Engineer: Which surface of the target does the binder cover?

Analyst: A mostly helical face of ParE, the toxin of the parDE type II toxin-antitoxin system from Pseudomonadota. The binder is a nanobody. Nothing here has been made or assayed; structures and binding effects alike are predictions.

Engineer: The target sequence is: MSRKPAVLRQRAEQEIDEALAHWLDQGGPALAGRFIDALQQALEHLSAHPGSASPRWGHELGLPGLRAWPLTRFPYLIFFVERPGHLDVWRVLHQRRDLPQGLLDDEPNLPDTD

The starting nanobody, numbered sequentially rather than by an antibody scheme, is: EVQLVESGGGLVQAGGSLRLSCVASGILDDDNLLAWYRQPPGNERDWVATIYQRRTYYADSVKGRFTVSRDNAKNTLYLQMNSLEPEDTATYYCWDSRNKIWGQGTLVTVSS

What does histidine in place of the binder's Tyr57 do?

Analyst: This CDR2 tyrosine lies against the target's Leu20, Ala21 and Leu24 and hydrogen-bonds to the Asp17 backbone. Predicted affinity rises, and this variant becomes the parent, the design that further mutations build on. Histidine keeps the packing without the hydrogen bond, while binder Thr50 gains contact with target Pro29. The smaller ring may fit more comfortably.

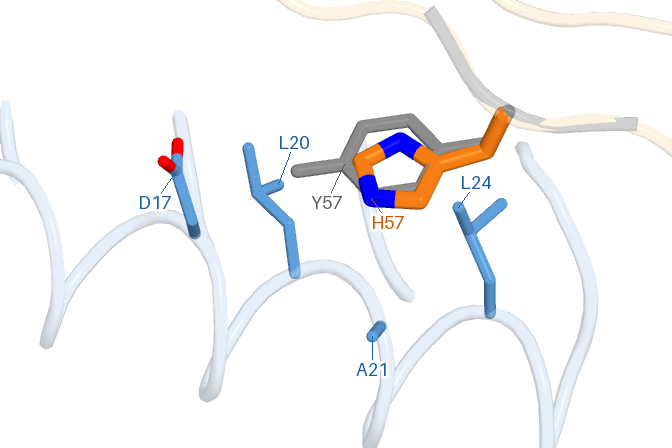
Histidine in place of Tyr57 near Asp17, Leu20, Ala21 and Leu24, with the old side chain gray, the new one orange and target residues blue. These views use one predicted model apiece and draw its polar contacts as dashes; the discussion ignores those that don't recur across predictions.

Engineer: And isoleucine in place of Ala35?

Analyst: That CDR1 alanine rests on the target's Pro29. The mutation is predicted to be very harmful. No reliable pose emerges, perhaps because a larger side chain crowds the proline.

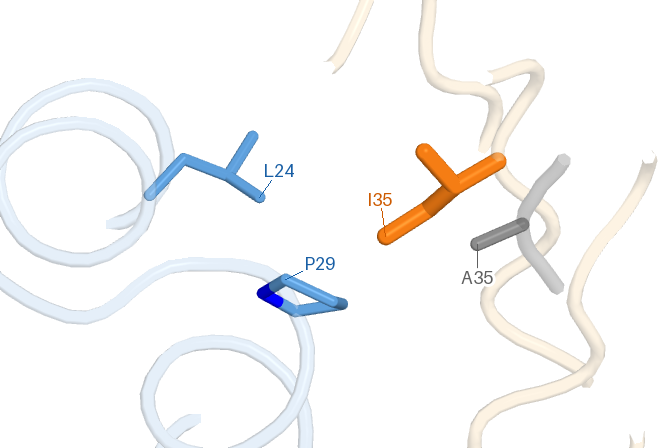
Isoleucine in place of Ala35, beside target Leu24 and Pro29.

Engineer: What about glycine in place of Tyr52?

Analyst: In the parent, this CDR2 ring contacts the target's Ile36. Predicted affinity falls sharply. The complex has no dependable arrangement, and removing the ring probably leaves a hole in the interface.

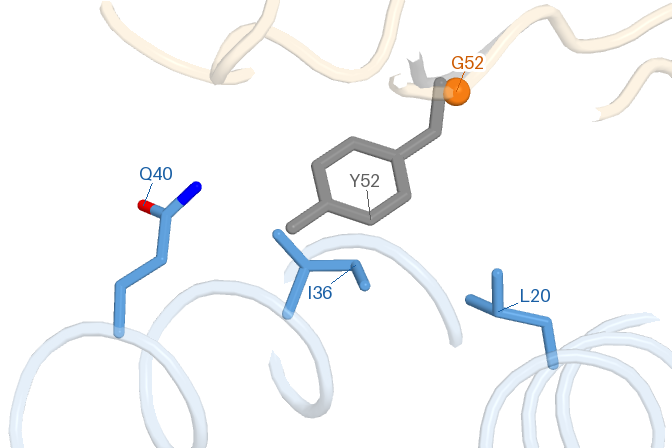
Glycine in place of Tyr52, overlaid on the parent's pose near target Leu20, Ile36 and Gln40.

Engineer: Leucine in place of Arg55?

Analyst: The CDR2 arginine forms salt bridges with the target's Glu13 and Asp17 and leans on Ile16. The swap is predicted to boost binding, so it joins the parent. Leucine lies against all of these and Leu20, while binder Leu33 trades Pro29 for Ile36 and binder Tyr52 reaches Leu39. Covering nonpolar surface may be worth more here than salt bridges, which compete with water.

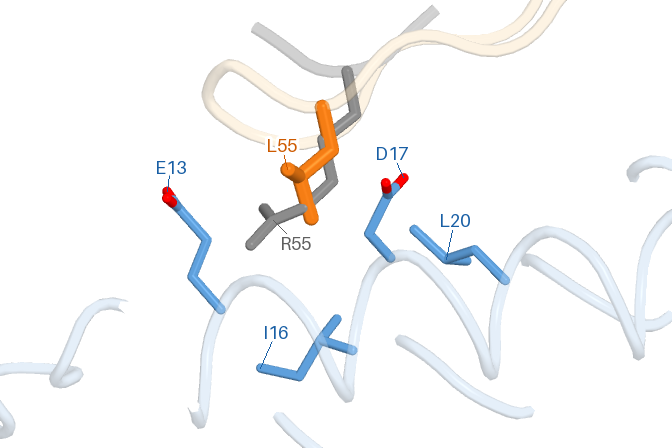
Leucine in place of Arg55, with target Glu13, Ile16, Asp17 and Leu20.

Engineer: How does phenylalanine in place of Leu33 fare?

Analyst: Leu33, in CDR1, covers the target's Ala32, Gly33 and Ile36. The change is predicted to diminish binding greatly. Its placement becomes uncertain; the loop, as it stands, may not accommodate the ring.

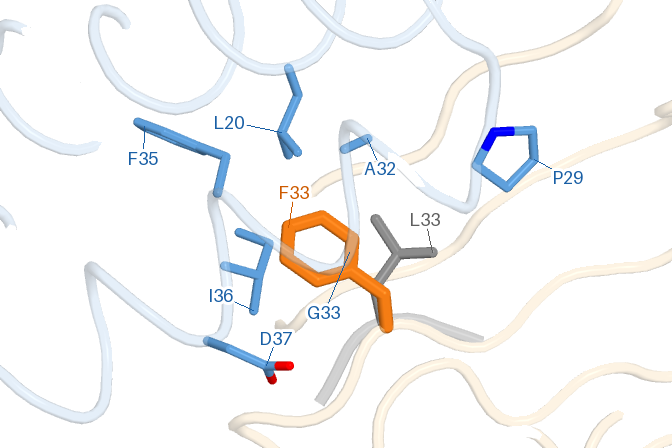
Phenylalanine in place of Leu33, overlaid on the parent's pose near target Ala32, Gly33 and Ile36.

Engineer: Take tyrosine in place of Asp31, isoleucine in place of Leu33 and leucine in place of Ser97 together.

Analyst: Asp31 meets the target's Gln40, Leu33 covers the patch around Ile36, and Ser97 in CDR3 grazes Gly33 and Asp37. Predicted affinity falls steeply. Without a trustworthy pose, the blame cannot be divided.

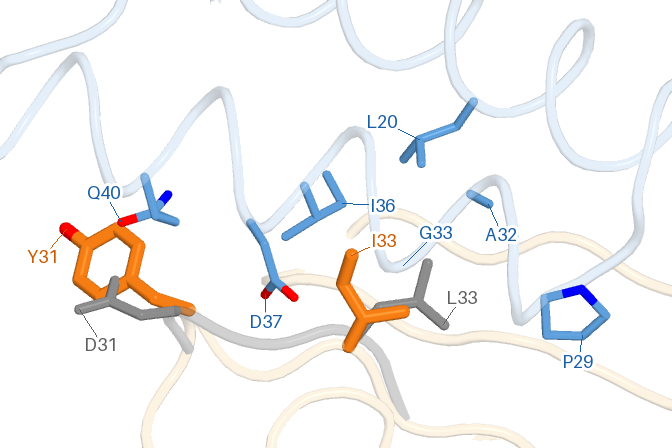
Tyrosine in place of Asp31 and isoleucine in place of Leu33, overlaid on the parent's pose near target Ile36 and Gln40.

Engineer: Methionine in place of Leu55?

Analyst: Leucine spans the target's Glu13, Ile16, Asp17 and Leu20. Methionine is predicted to be harmless but no gain, so leucine stays. It covers the same residues, suggesting that either nonpolar chain fits.

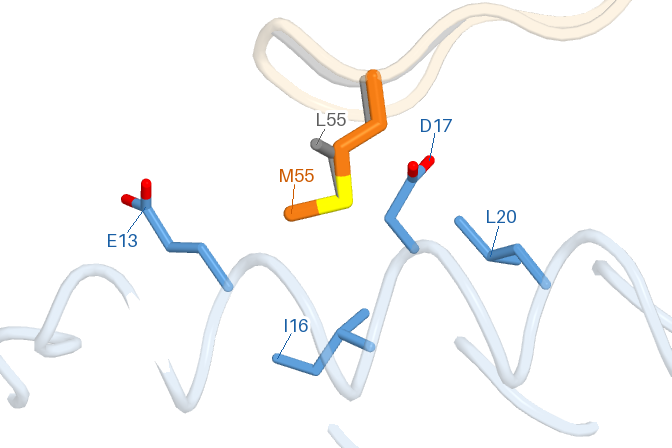
Methionine in place of Leu55, with target Glu13, Ile16, Asp17 and Leu20.

Engineer: Suppose we combine serine in place of Asp31, arginine in place of Leu55 and tyrosine in place of His57.

Analyst: Asp31 touches the target's Gln40, and Leu55 the stretch from Glu13 to Leu20. His57 now hydrogen-bonds to Asp17, including its backbone, and contacts Ala21 and Leu24. The set is predicted to be very harmful. The salt bridges return, but serine only brushes the target, and binder Leu33 slips from Gly33 and Ile36 toward Pro29. Undoing both earlier gains probably contributes, though serine's share is unknown.

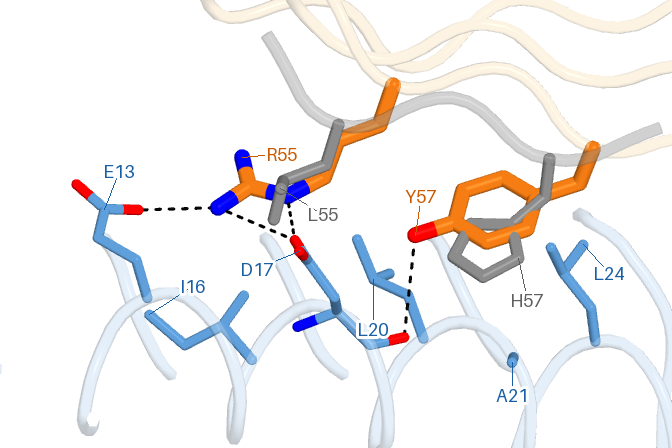
Arginine in place of Leu55 and tyrosine in place of His57, near target Glu13, Asp17, Leu20 and Leu24.

Engineer: Leucine in place of Ala35?

Analyst: The alanine still sits on the target's Pro29. Predicted affinity falls a long way. As with isoleucine, no convincing pose forms, which points to a shortage of room.

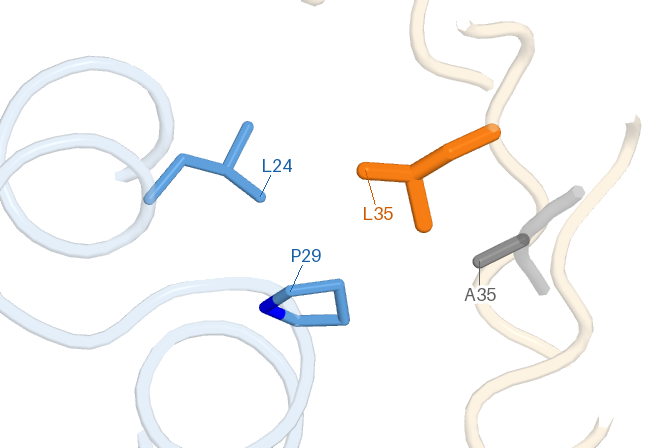
Leucine in place of Ala35, beside target Leu24 and Pro29.

Engineer: What of alanine in place of Asp31, asparagine in place of Leu55 and threonine in place of Trp95?

Analyst: Asp31 contacts the target's Gln40, Leu55 the area around Ile16, and Trp95 in CDR3 both Pro29 and Ala30. Together they are predicted to diminish binding severely. The nanobody shifts: threonine hydrogen-bonds to Gln40, asparagine hardly reaches Glu13, and alanine skims Arg3. Lost hydrophobic anchoring is plausible, but no single mutation is isolated.

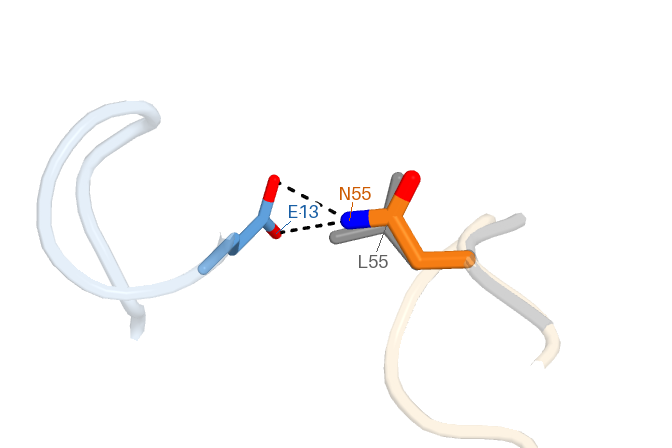
Asparagine in place of Leu55 near target Glu13, with the parent overlaid on the variant's pose.

Engineer: Threonine in place of Ser97?

Analyst: The serine makes only glancing contact with the target's Gly33 and Asp37. Predicted affinity holds steady, and the parent is kept. Threonine reaches Pro29 and binder Arg98 meets Asp37, evidently to little effect.

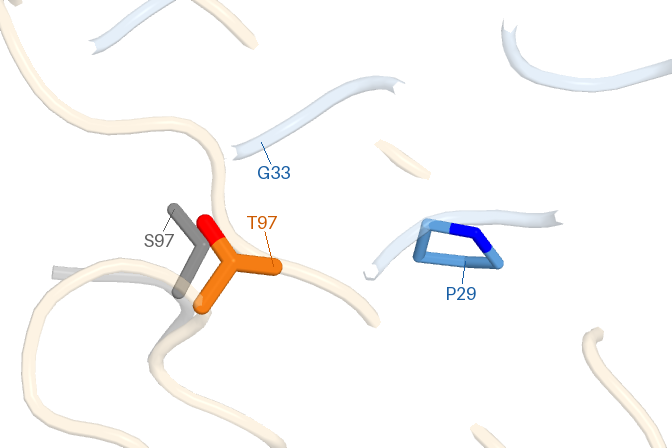
Threonine in place of Ser97, with target Pro29 and Gly33.

Engineer: How about alanine in place of Asp31, leucine in place of Asn32 and phenylalanine in place of Leu33?

Analyst: Asp31 rests on the target's Gln40, Asn32 grazes Ile36, and Leu33 covers Ala32, Gly33 and Ile36. This combination is predicted to be helpful and becomes the parent. Alanine retains Gln40, Leu32 has no lasting contact, and phenylalanine adds Leu20 and Pro29. Since phenylalanine alone fares badly, its altered neighbours may help the loop accommodate it.

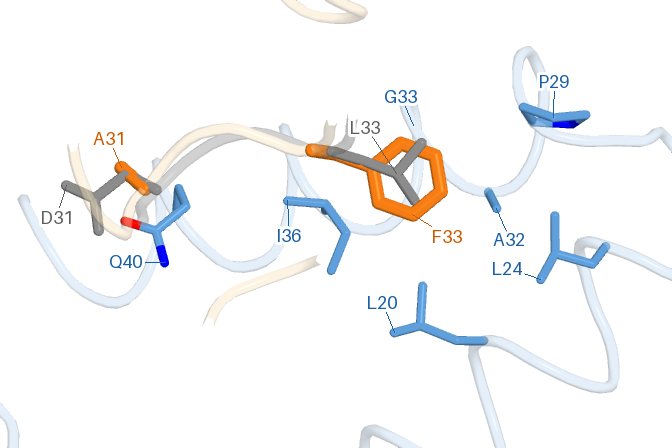
Alanine in place of Asp31 and phenylalanine in place of Leu33, near target Leu20, Pro29, Ile36 and Gln40.

Engineer: Glycine in place of Thr56?

Analyst: This CDR2 threonine scarcely meets the target's Asp17. Predicted affinity falls. Glycine makes no stable contact, and binder Leu55 loses Leu20, so added flexibility may loosen the loop.

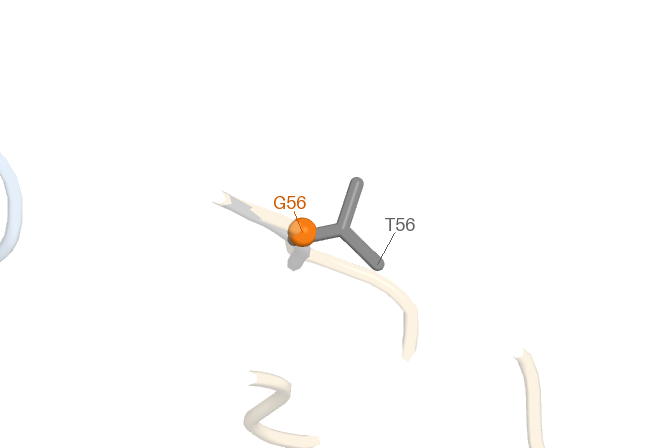
Glycine in place of Thr56, with no target residue close enough to draw.

Engineer: And leucine in place of Phe33?

Analyst: The ring touches the target's Leu20, Pro29, Ala32, Gly33 and Ile36. Reverting it is predicted to be harmless, and the parent stays. Leucine gives up Leu20 and Pro29 at no clear cost, so the earlier gain probably comes from position 31, 32 or both.

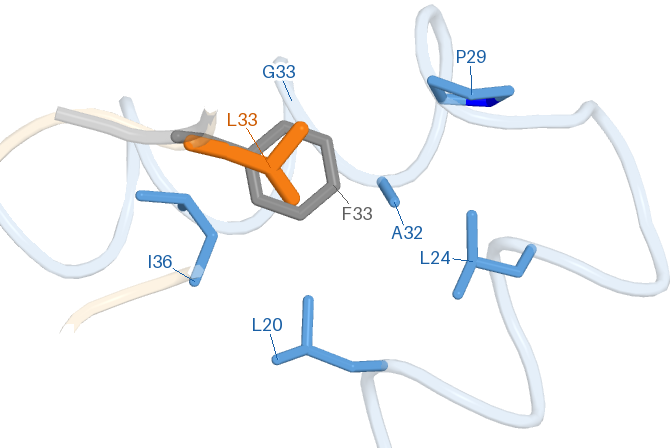
Leucine in place of Phe33, near target Leu20, Pro29, Ala32, Gly33 and Ile36.

Engineer: Tyrosine in place of Leu55?

Analyst: Leucine lies along the target's Glu13, Ile16, Asp17 and Leu20. Tyrosine is predicted to diminish binding sharply. No credible pose results; a rigid ring may not fit where leucine and methionine do.

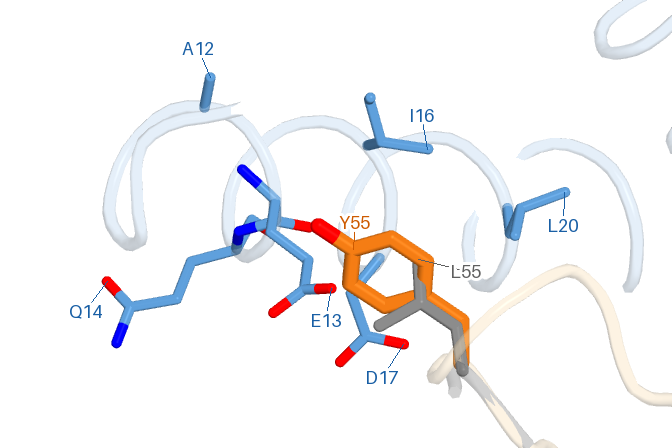
Tyrosine in place of Leu55, overlaid on the parent's pose near target Glu13, Ile16, Asp17 and Leu20.

Engineer: Consider glycine in place of Ala31, asparagine in place of Tyr52 and asparagine in place of His57.

Analyst: Ala31 touches the target's Gln40. Tyr52 now hydrogen-bonds to Gln40 and contacts Ile16, Leu20, Ile36 and Leu39, while His57 bonds to Asp17 and extends to Leu24. Predicted affinity falls drastically. The pose is unresolved, possibly because both rings are gone.

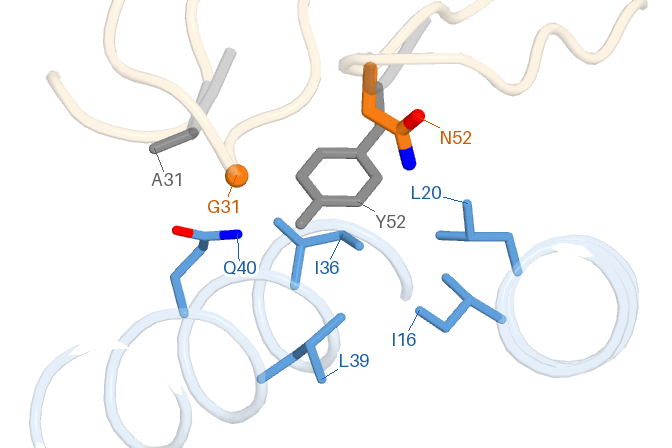
Glycine in place of Ala31 and asparagine in place of Tyr52, overlaid on the parent's pose near target Leu20, Ile36 and Gln40.

Engineer: And asparagine in place of Tyr52 alone?

Analyst: The tyrosine holds that same nonpolar cluster and Gln40 on the target. This mutation is predicted to be very harmful by itself. Again there is no reliable pose. Asparagine can hydrogen-bond, but probably lacks the ring's reach and hydrophobic surface.

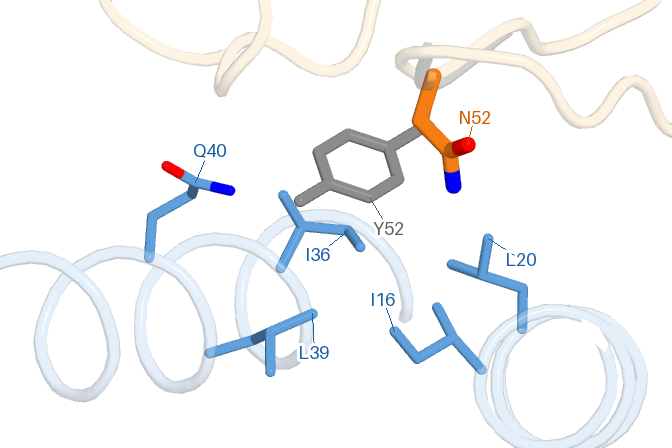
Asparagine in place of Tyr52, overlaid on the parent's pose near target Ile16, Leu20, Ile36, Leu39 and Gln40.

Engineer: Valine in place of Phe33?

Analyst: Phenylalanine stretches from the target's Leu20 and Pro29 to Ile36. Predicted affinity falls markedly. Valine keeps only Gly33 and Ile36, and binder Tyr52 loses Ile16 and Leu39. It seems too short for a space that leucine can fill.

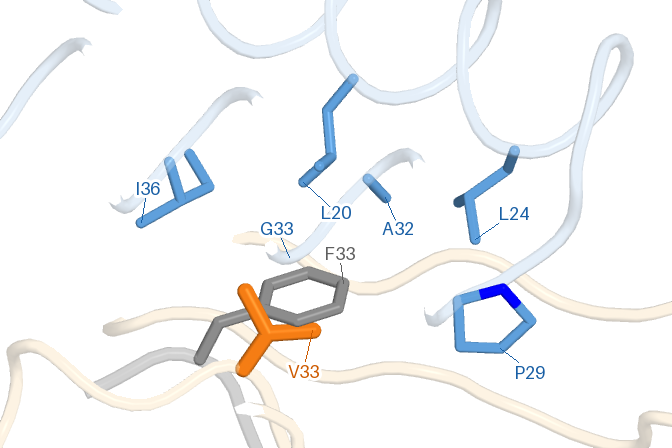
Valine in place of Phe33, near target Leu20, Pro29, Gly33 and Ile36.

Engineer: Which design is best overall?

Analyst: The one carrying Ala31, Leu32, Phe33, Leu55 and His57. It has a confidently modelled interface and is predicted to bind far better than the start.

Its sequence is: EVQLVESGGGLVQAGGSLRLSCVASGILDDALFLAWYRQPPGNERDWVATIYQRLTHYADSVKGRFTVSRDNAKNTLYLQMNSLEPEDTATYYCWDSRNKIWGQGTLVTVSS

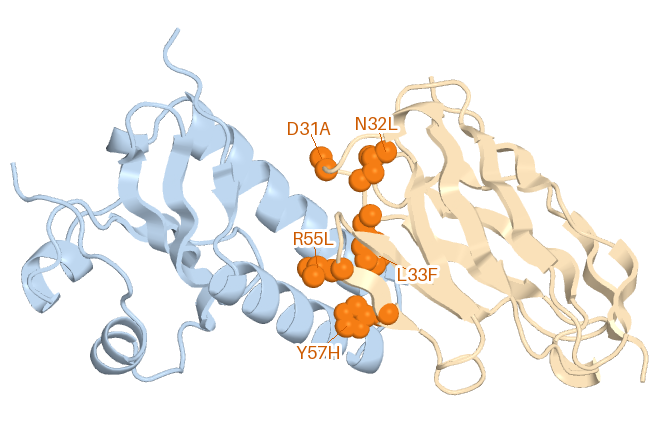
The whole final complex, with the target pale blue, the binder pale orange and side chains that differ from the start as orange spheres.

Engineer: So what does this target want from a binder?

Analyst: The predictions favor closely fitted, mostly nonpolar cover for its Ile16, Leu20, Leu24, Pro29 and Ile36. On the binder, that means tyrosine at 52, also bonding to target Gln40, leucine or methionine at 55, and histidine at 57 beside target Asp17. Position 33 takes leucine, or phenylalanine when accompanied by Ala31 and Leu32. Binder Tyr37, Trp47, Thr50 and Trp95 surround target Pro29, and Arg98 pairs with target Asp37, though none is varied alone.

The predictions argue against bulk at 35, small residues at 52, valine at 33, glycine at 56 and tyrosine at 55. Even beside the target's acidic residues, they prefer leucine at 55 to a salt-bridging arginine.